Side-chain swaps in a minibinder against a bacterial transposase protein

The target is a bacterial transposase putative helix-turn-helix domain-containing protein.

Target sequence: MIIQLTHKTELDPTNVQRGYFARACGTARFAWNRGLAEWNRQYEEGLKPSGPALKKAFNAIKKEEFPWVSDVLRDANSQPFSNLQTAFGNFFKGRAKRPHFKKKGIGDSFYIANDKFRIDENRIRIPKLGWVRMKEPFCRFGKIMGGDGFPDGGQVVCQYRRQDEYHPGNMRKPSGCRCGSGREASGDIV

Starting binder: MTVREQGIKLIEELAASSEDEVQEARIQIDEFMIYNPIDASILESFISTAEEQLSKIDEESAAYKMLKNGLNVLKMYLRRALQ

Predicted structure:
Amino acid sequence: MIIQLTHKTELDPTNVQRGYFARACGTARFAWNRGLAEWNRQYEEGLKPSGPALKKAFNAIKKEEFPWVSDVLRDANSQPFSNLQTAFGNFFKGRAKRPHFKKKGIGDSFYIANDKFRIDENRIRIPKLGWVRMKEPFCRFGKIMGGDGFPDGGQVVCQYRRQDEYHPGNMRKPSGCRCGSGREASGDIV
Amino acid sequence: MTVREQGIKLIEELAASSEDEVQEARIQIDEFMIYNPIDASILESFISTAEEQLSKIDEESAAYKMLKNGLNVLKMYLRRALQ
Repeated sequence: MIIQLTHKTELDPTNVQRGYFARACGTARFAWNRGLAEWNRQYEEGLKPSGPALKKAFNAIKKEEFPWVSDVLRDANSQPFSNLQTAFGNFFKGRAKRPHFKKKGIGDSFYIANDKFRIDENRIRIPKLGWVRMKEPFCRFGKIMGGDGFPDGGQVVCQYRRQDEYHPGNMRKPSGCRCGSGREASGDIV
Repeated sequence: MTVREQGIKLIEELAASSEDEVQEARIQIDEFMIYNPIDASILESFISTAEEQLSKIDEESAAYKMLKNGLNVLKMYLRRALQ
């Protein structure tokens, strides 16, 4: 059977790299809030808003109106529109509350697709930033499915999901391998 | 709270900021403009308030740099409103 696990790894960034993480989080928050405001406006006008349409509209103006969104990875400004689509889908199905605007410092995060970062023993490579040192060696089993970066109590944490094939009673994991403990609110959508 | 009062509060928060990442001023002002219809006279009052507070803040401080960035953004919005 296939199982999915979540791991957190504390990073040891330089001050310049901390600035990057702050900008990426702010970019993701801004894109979410702008998308949500436009979704609400369209809904009140009897239109049919969607994440993909909002993303397309944002992309059409972002270089002129918000050039600063390009200082960080593209996923930071693109993923929030997909997250809005999912959040409203869940809301309309009665599975979640209506999406709400985000505030700085409350659950800030940004997404990194699994094909956009690299991990070696003690470093993670992030788009447009480069290699960032991890405080603990990476312990890796299975396929990495994606990750999130976020500030946490003055720390910077990378959370990533992995997918393993589980076979009851057959295999022992290598001893001395322990994936990160930077547990906390994963960069939640809604 | 009125739009004018909310904008003045935001300016005061930027003026008291200890954060080094000054791009946050742009982000918060752009977010404020999402929710509020703003005309030129209101923008002019925000700019006047920001300029007054800048005159009282140490130019080397994080708060000065944050509010200066915010002032530049407000001026951009005013320029657009007057076109």

Every structure is computed, and every statement about binding rests on a prediction of the interface rather than a measurement.

The first candidate models E31Q, in binder helix 2, and predicted binding stays about the same. E31 forms a salt bridge with target R29 and a hydrogen bond to target N33. Glutamine keeps only the hydrogen bond, suggesting that the charge is dispensable. The starting design remains the running best.

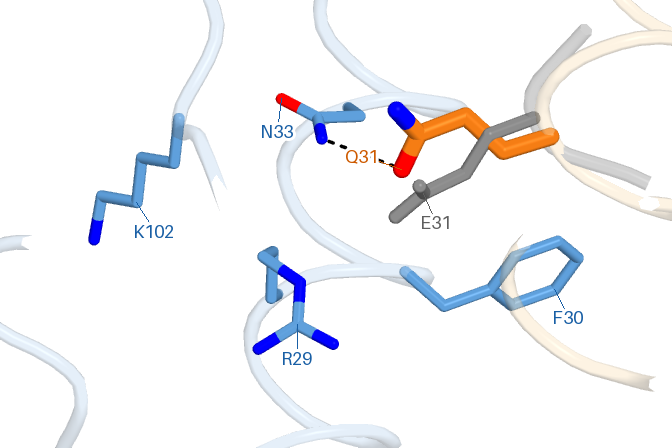
E31Q beside target R29, F30, N33 and K102, with the old side chain gray, the new one orange and target residues blue. Each close-up shows one of several predicted models, with close polar atoms joined by dashes; the text follows the consensus of the predictions, so the two can differ.

One would expect the E19A candidate to bind more weakly than the running best. Alanine removes the helix 2 carboxylate that pairs with target K104, and the binder can no longer be placed reliably.

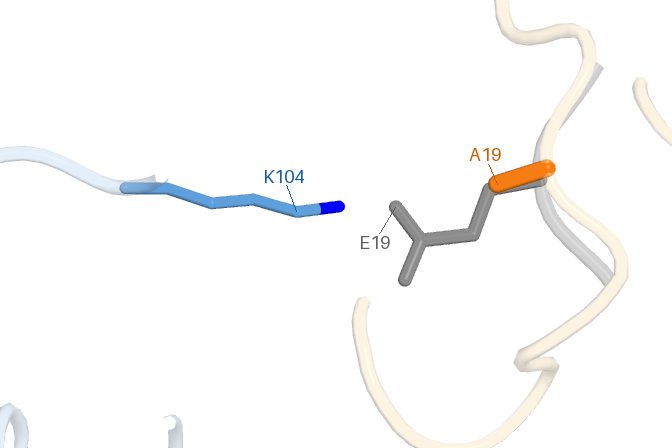
E19A beside target K104.

With E31N and I34D together, the binder's predicted hold loosens. In helix 2, E31 engages target R29 and N33, while I34 rests against target R34 and A37. The candidate has no dependable pose, so neither shortening the polar side chain nor putting a charge at the nonpolar contact can be singled out.

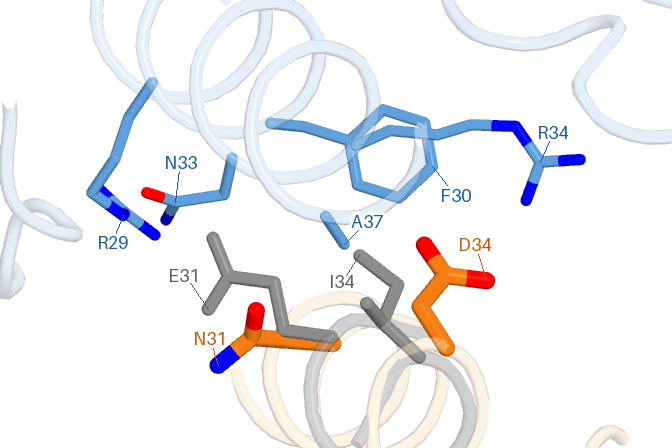
E31N and I34D laid onto the earlier pose, with target R29, N33, R34 and A37.

The Q23K candidate shows essentially unchanged predicted binding. Q23, in helix 2, lies against target R23 and W68, whereas lysine contacts target D71 and forms a salt bridge with it. Binder E31 gains packing against target R29 and binder E19 loses its bridge to target K104, so gains and losses may cancel. The swap is not kept.

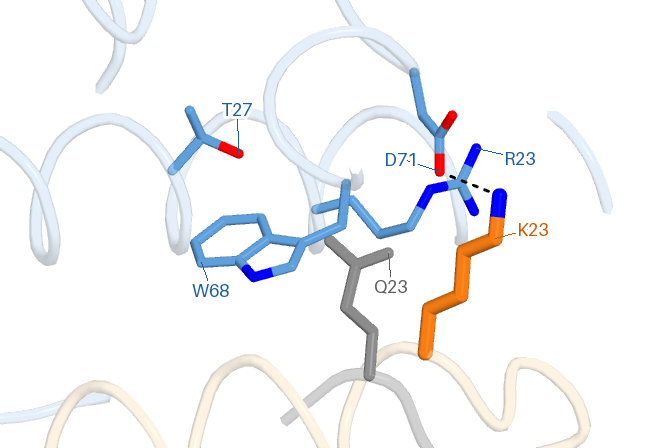
Q23K among target R23, T27, W68 and D71.

Modeled next is E31L with R80K, a pair that appears to leave binding much as it was and is not retained. Leucine trades the polar bonds of E31 for packing against target N33, while lysine preserves the salt bridge from helix 4 to target E65. Binder E24 loses its bridge to target K104, and binder D30 its contact with target F66. Again, position 31 seems not to need a charge.

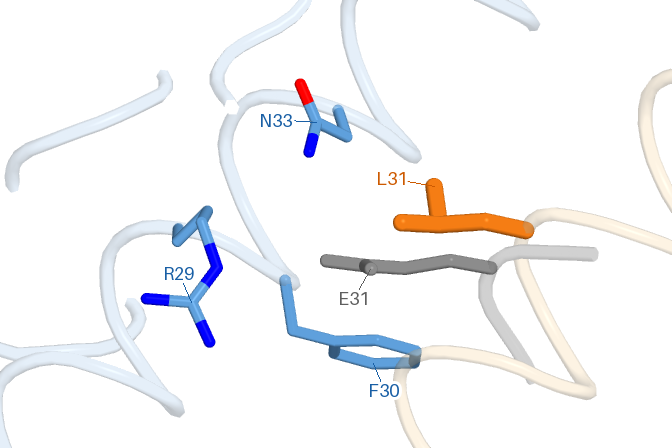
E31L beside target R29, F30 and N33.

The candidate combining E24D and P37G would be expected to bind less tightly than the running best. Binder E24, in helix 2, bridges to target R29 and K104, while binder P37 lies in a loop with no lasting target contact. Aspartate may fall short or glycine may loosen the loop, but the swaps come together and the resulting pose is uncertain.

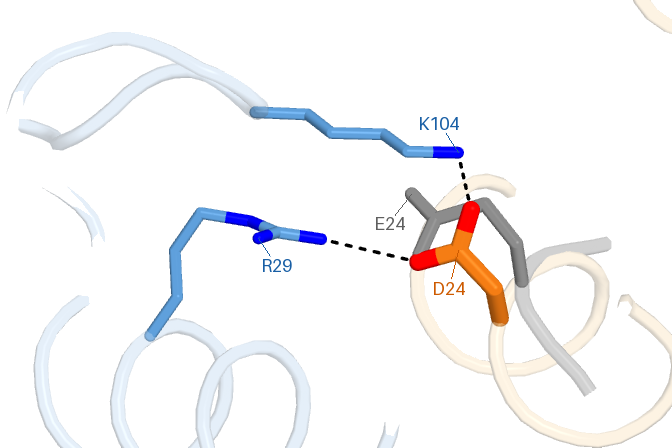
E24D beside target R29 and K104.

With I27S, the computed hold on the target weakens. I27, in helix 2, sits against target G26 and W68, and the serine variant finds no trustworthy placement. A small polar side chain probably covers the exposed glycine and the aromatic ring poorly.

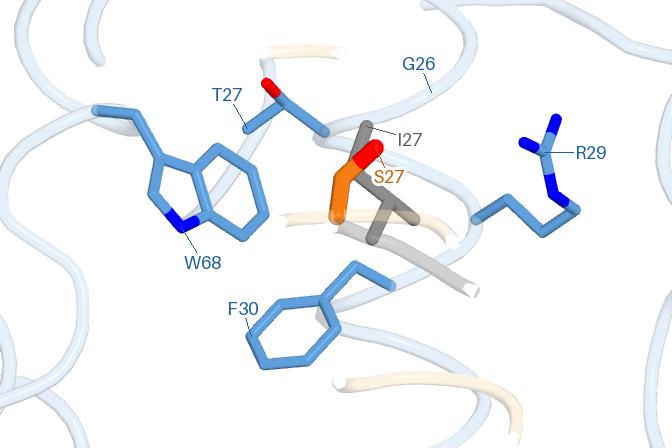
I27S among target G26, T27, F30 and W68.

The E19W candidate shows reduced predicted binding. Tryptophan cannot form the salt bridge to target K104, and the binder's position is unresolved. Since small and large neutral replacements both do worse, the acid may matter, although Q23K loses the same bridge without a net penalty.

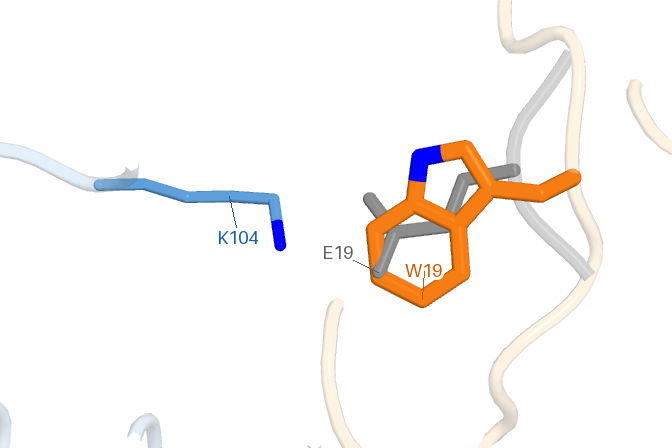
E19W laid onto the earlier pose, beside target K104.

Here the modeled swap is I27L, which appears to have little effect on binding. Leucine keeps the contacts with target G26 and W68, consistent with a need for nonpolar bulk. Binder Y35 gains a hydrogen bond to the backbone of target K102, while binder E19, Q23 and E24 lose interactions with target K104, R23 and R29, respectively. The starting design is still the running best.

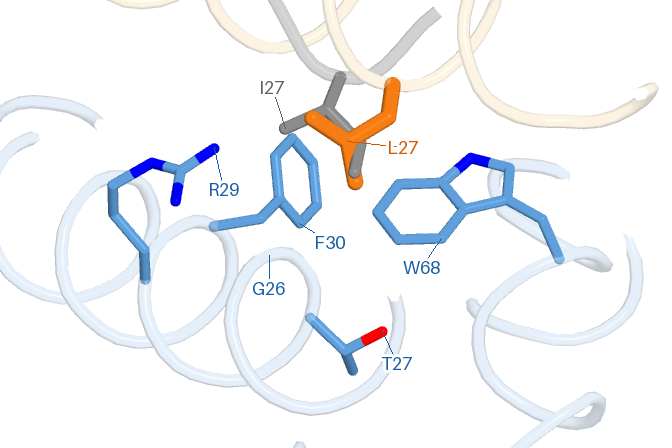
I27L among target G26, T27, F30 and W68.

One would expect E24Y with D30M to bind more weakly than the running best. Both swaps remove helix 2 acids, E24 pairing with target R29 and K104, and D30 lying against target F30 and F66. No reliable pose emerges. Losing negative charge near basic residues is a plausible cause, but the two effects cannot be separated.

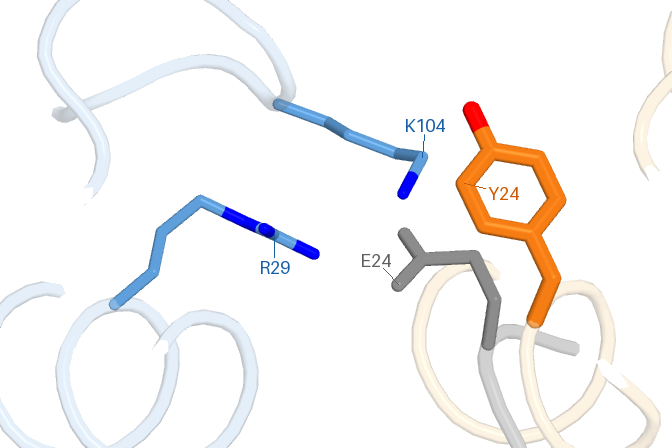
E24Y laid onto the earlier pose, beside target R29 and K104.

With Y35K, the predicted hold tightens greatly, and this candidate becomes the running best. The lysine, in helix 2, lies against target F101 as tyrosine did. Binder E21 gains contact with target A22, and binder D30 loses target F66. Lysine's methylene chain can pack against an aromatic ring, but these modest changes do not explain so large a gain.

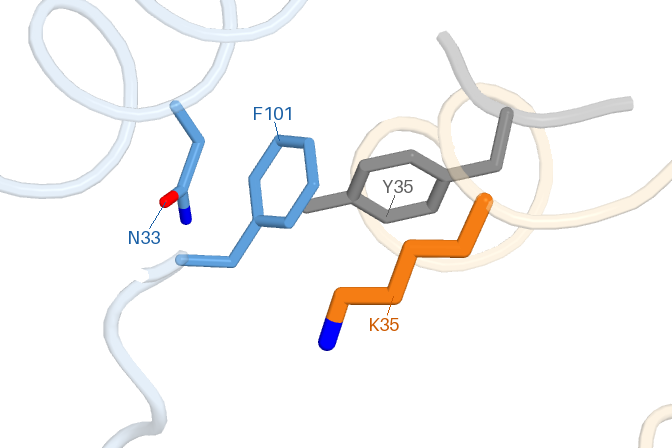
Y35K beside target N33 and F101.

The candidate adding Q23F and N69Q shows reduced predicted binding and is set aside. In the running best, binder Q23 touches target W68, and phenylalanine reaches target R23 as well. Binder position 69, in helix 4, makes no consistent contact before or after. The contacts do not account for the decline.

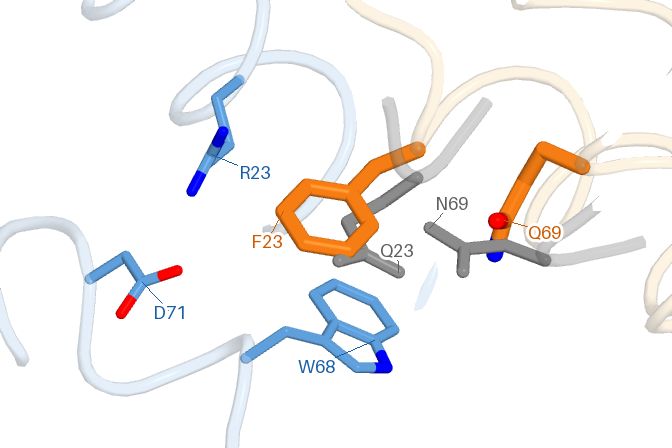
Q23F and N69Q, with target R23, W68 and D71.

Modeled in this case is Q23F with Y77R, which appears to enhance binding greatly, and both swaps are carried forward. F23 extends the contact with target W68 to target R23 and D71, as a broad ring can. Binder D30 regains target F66 and hydrogen-bonds to target W68, and binder V73 meets target E65. Binder E19 loses its bridge to target K104, and binder E21 its packing against target A22 and R23. Position 77, in helix 4, has no persistent target contact with either side chain, so any effect it has is presumably indirect.

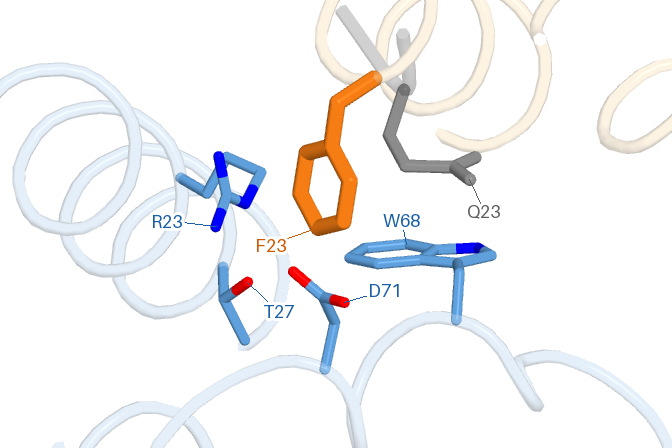
Q23F among target R23, T27, W68 and D71.

Adding N69Q alone would be expected to tighten binding, and this candidate becomes the running best. Asparagine only grazes target P67, whereas glutamine, a methylene longer, settles against it. The candidate differs from the weaker Q23F and N69Q candidate only by Y77R, which indicates that R77 matters in this background.

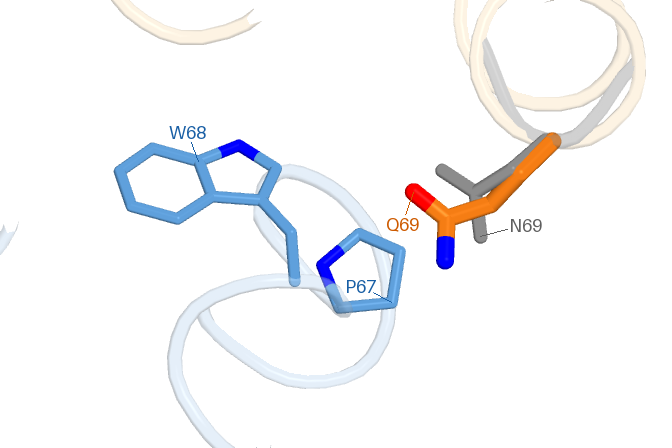
N69Q beside target P67 and W68.

With I34M, the modeled hold is about the same, and isoleucine stays. Methionine keeps target R34 and exchanges target F30 for N33 and A37. Binder E31 loses its bridge to target R29 and binder K35 its contact with target F101, so the flexible side chain seems merely to redistribute contacts.

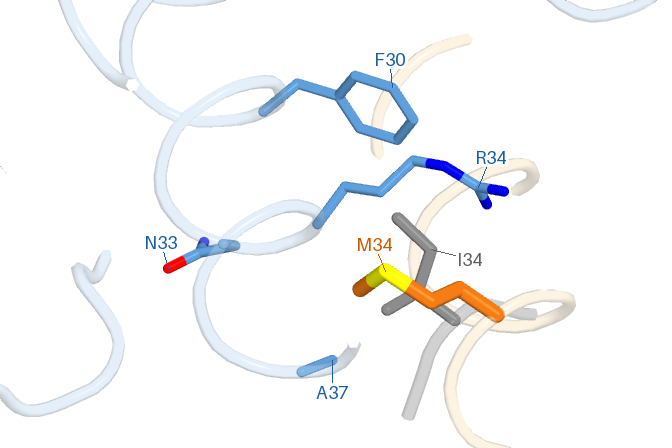
I34M among target F30, N33, R34 and A37.

The Q69F candidate shows sharply reduced predicted binding. Phenylalanine still touches target P67, but binder V73 loses that proline, and binder D30 and E31 lose their packing against target F66 and F30, respectively. The bulky ring may disturb the seating of both helices.

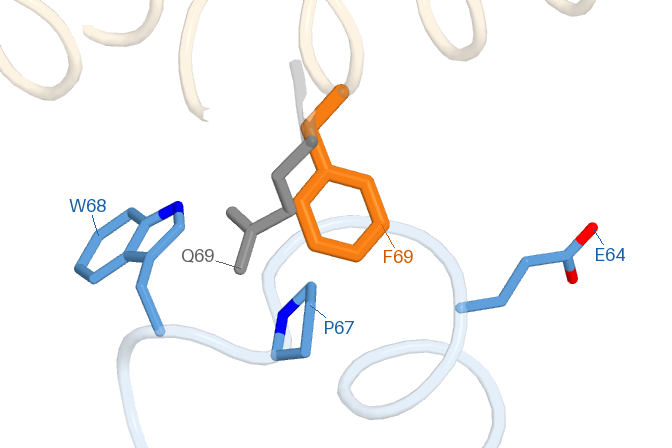
Q69F beside target E64, P67 and W68.

The best design overall carries Q23F, Y35K, N69Q and Y77R and is predicted to bind far better than the start, with a confidently modeled interface.

Final binder: MTVREQGIKLIEELAASSEDEVFEARIQIDEFMIKNPIDASILESFISTAEEQLSKIDEESAAYKMLKQGLNVLKMRLRRALQ

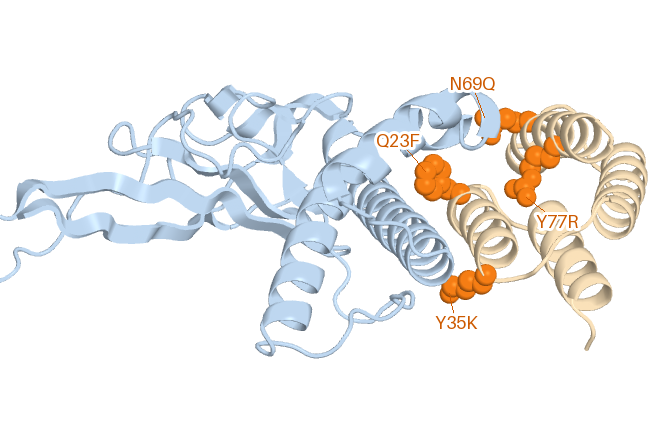
The final complex, with the target pale blue, the binder pale orange and side chains that differ from the start as orange spheres.

The predictions favor a binder whose helix 2 covers target G26, F30 and W68 with nonpolar side chains: isoleucine or leucine at 27, isoleucine at 34 (methionine is tolerated), and phenylalanine at 23 when accompanied by R77. Around this core, binder D30 hydrogen-bonds to target W68, and binder E24 and E31 pair with target R29, although position 31 also accepts a neutral residue. At binder position 35, against target F101, lysine is strongly preferred to tyrosine. Helix 4 covers target E64, E65, P67 and W68 through M66, Q69, V73, M76 and a basic residue at 80.

The predictions disfavor serine at binder position 27, phenylalanine at 69, and alanine or tryptophan at 19, even though the E19 salt bridge is absent from the final complex. Replacing binder E24 or D30, or placing aspartate at 34, also looks risky, though that evidence comes only from paired swaps.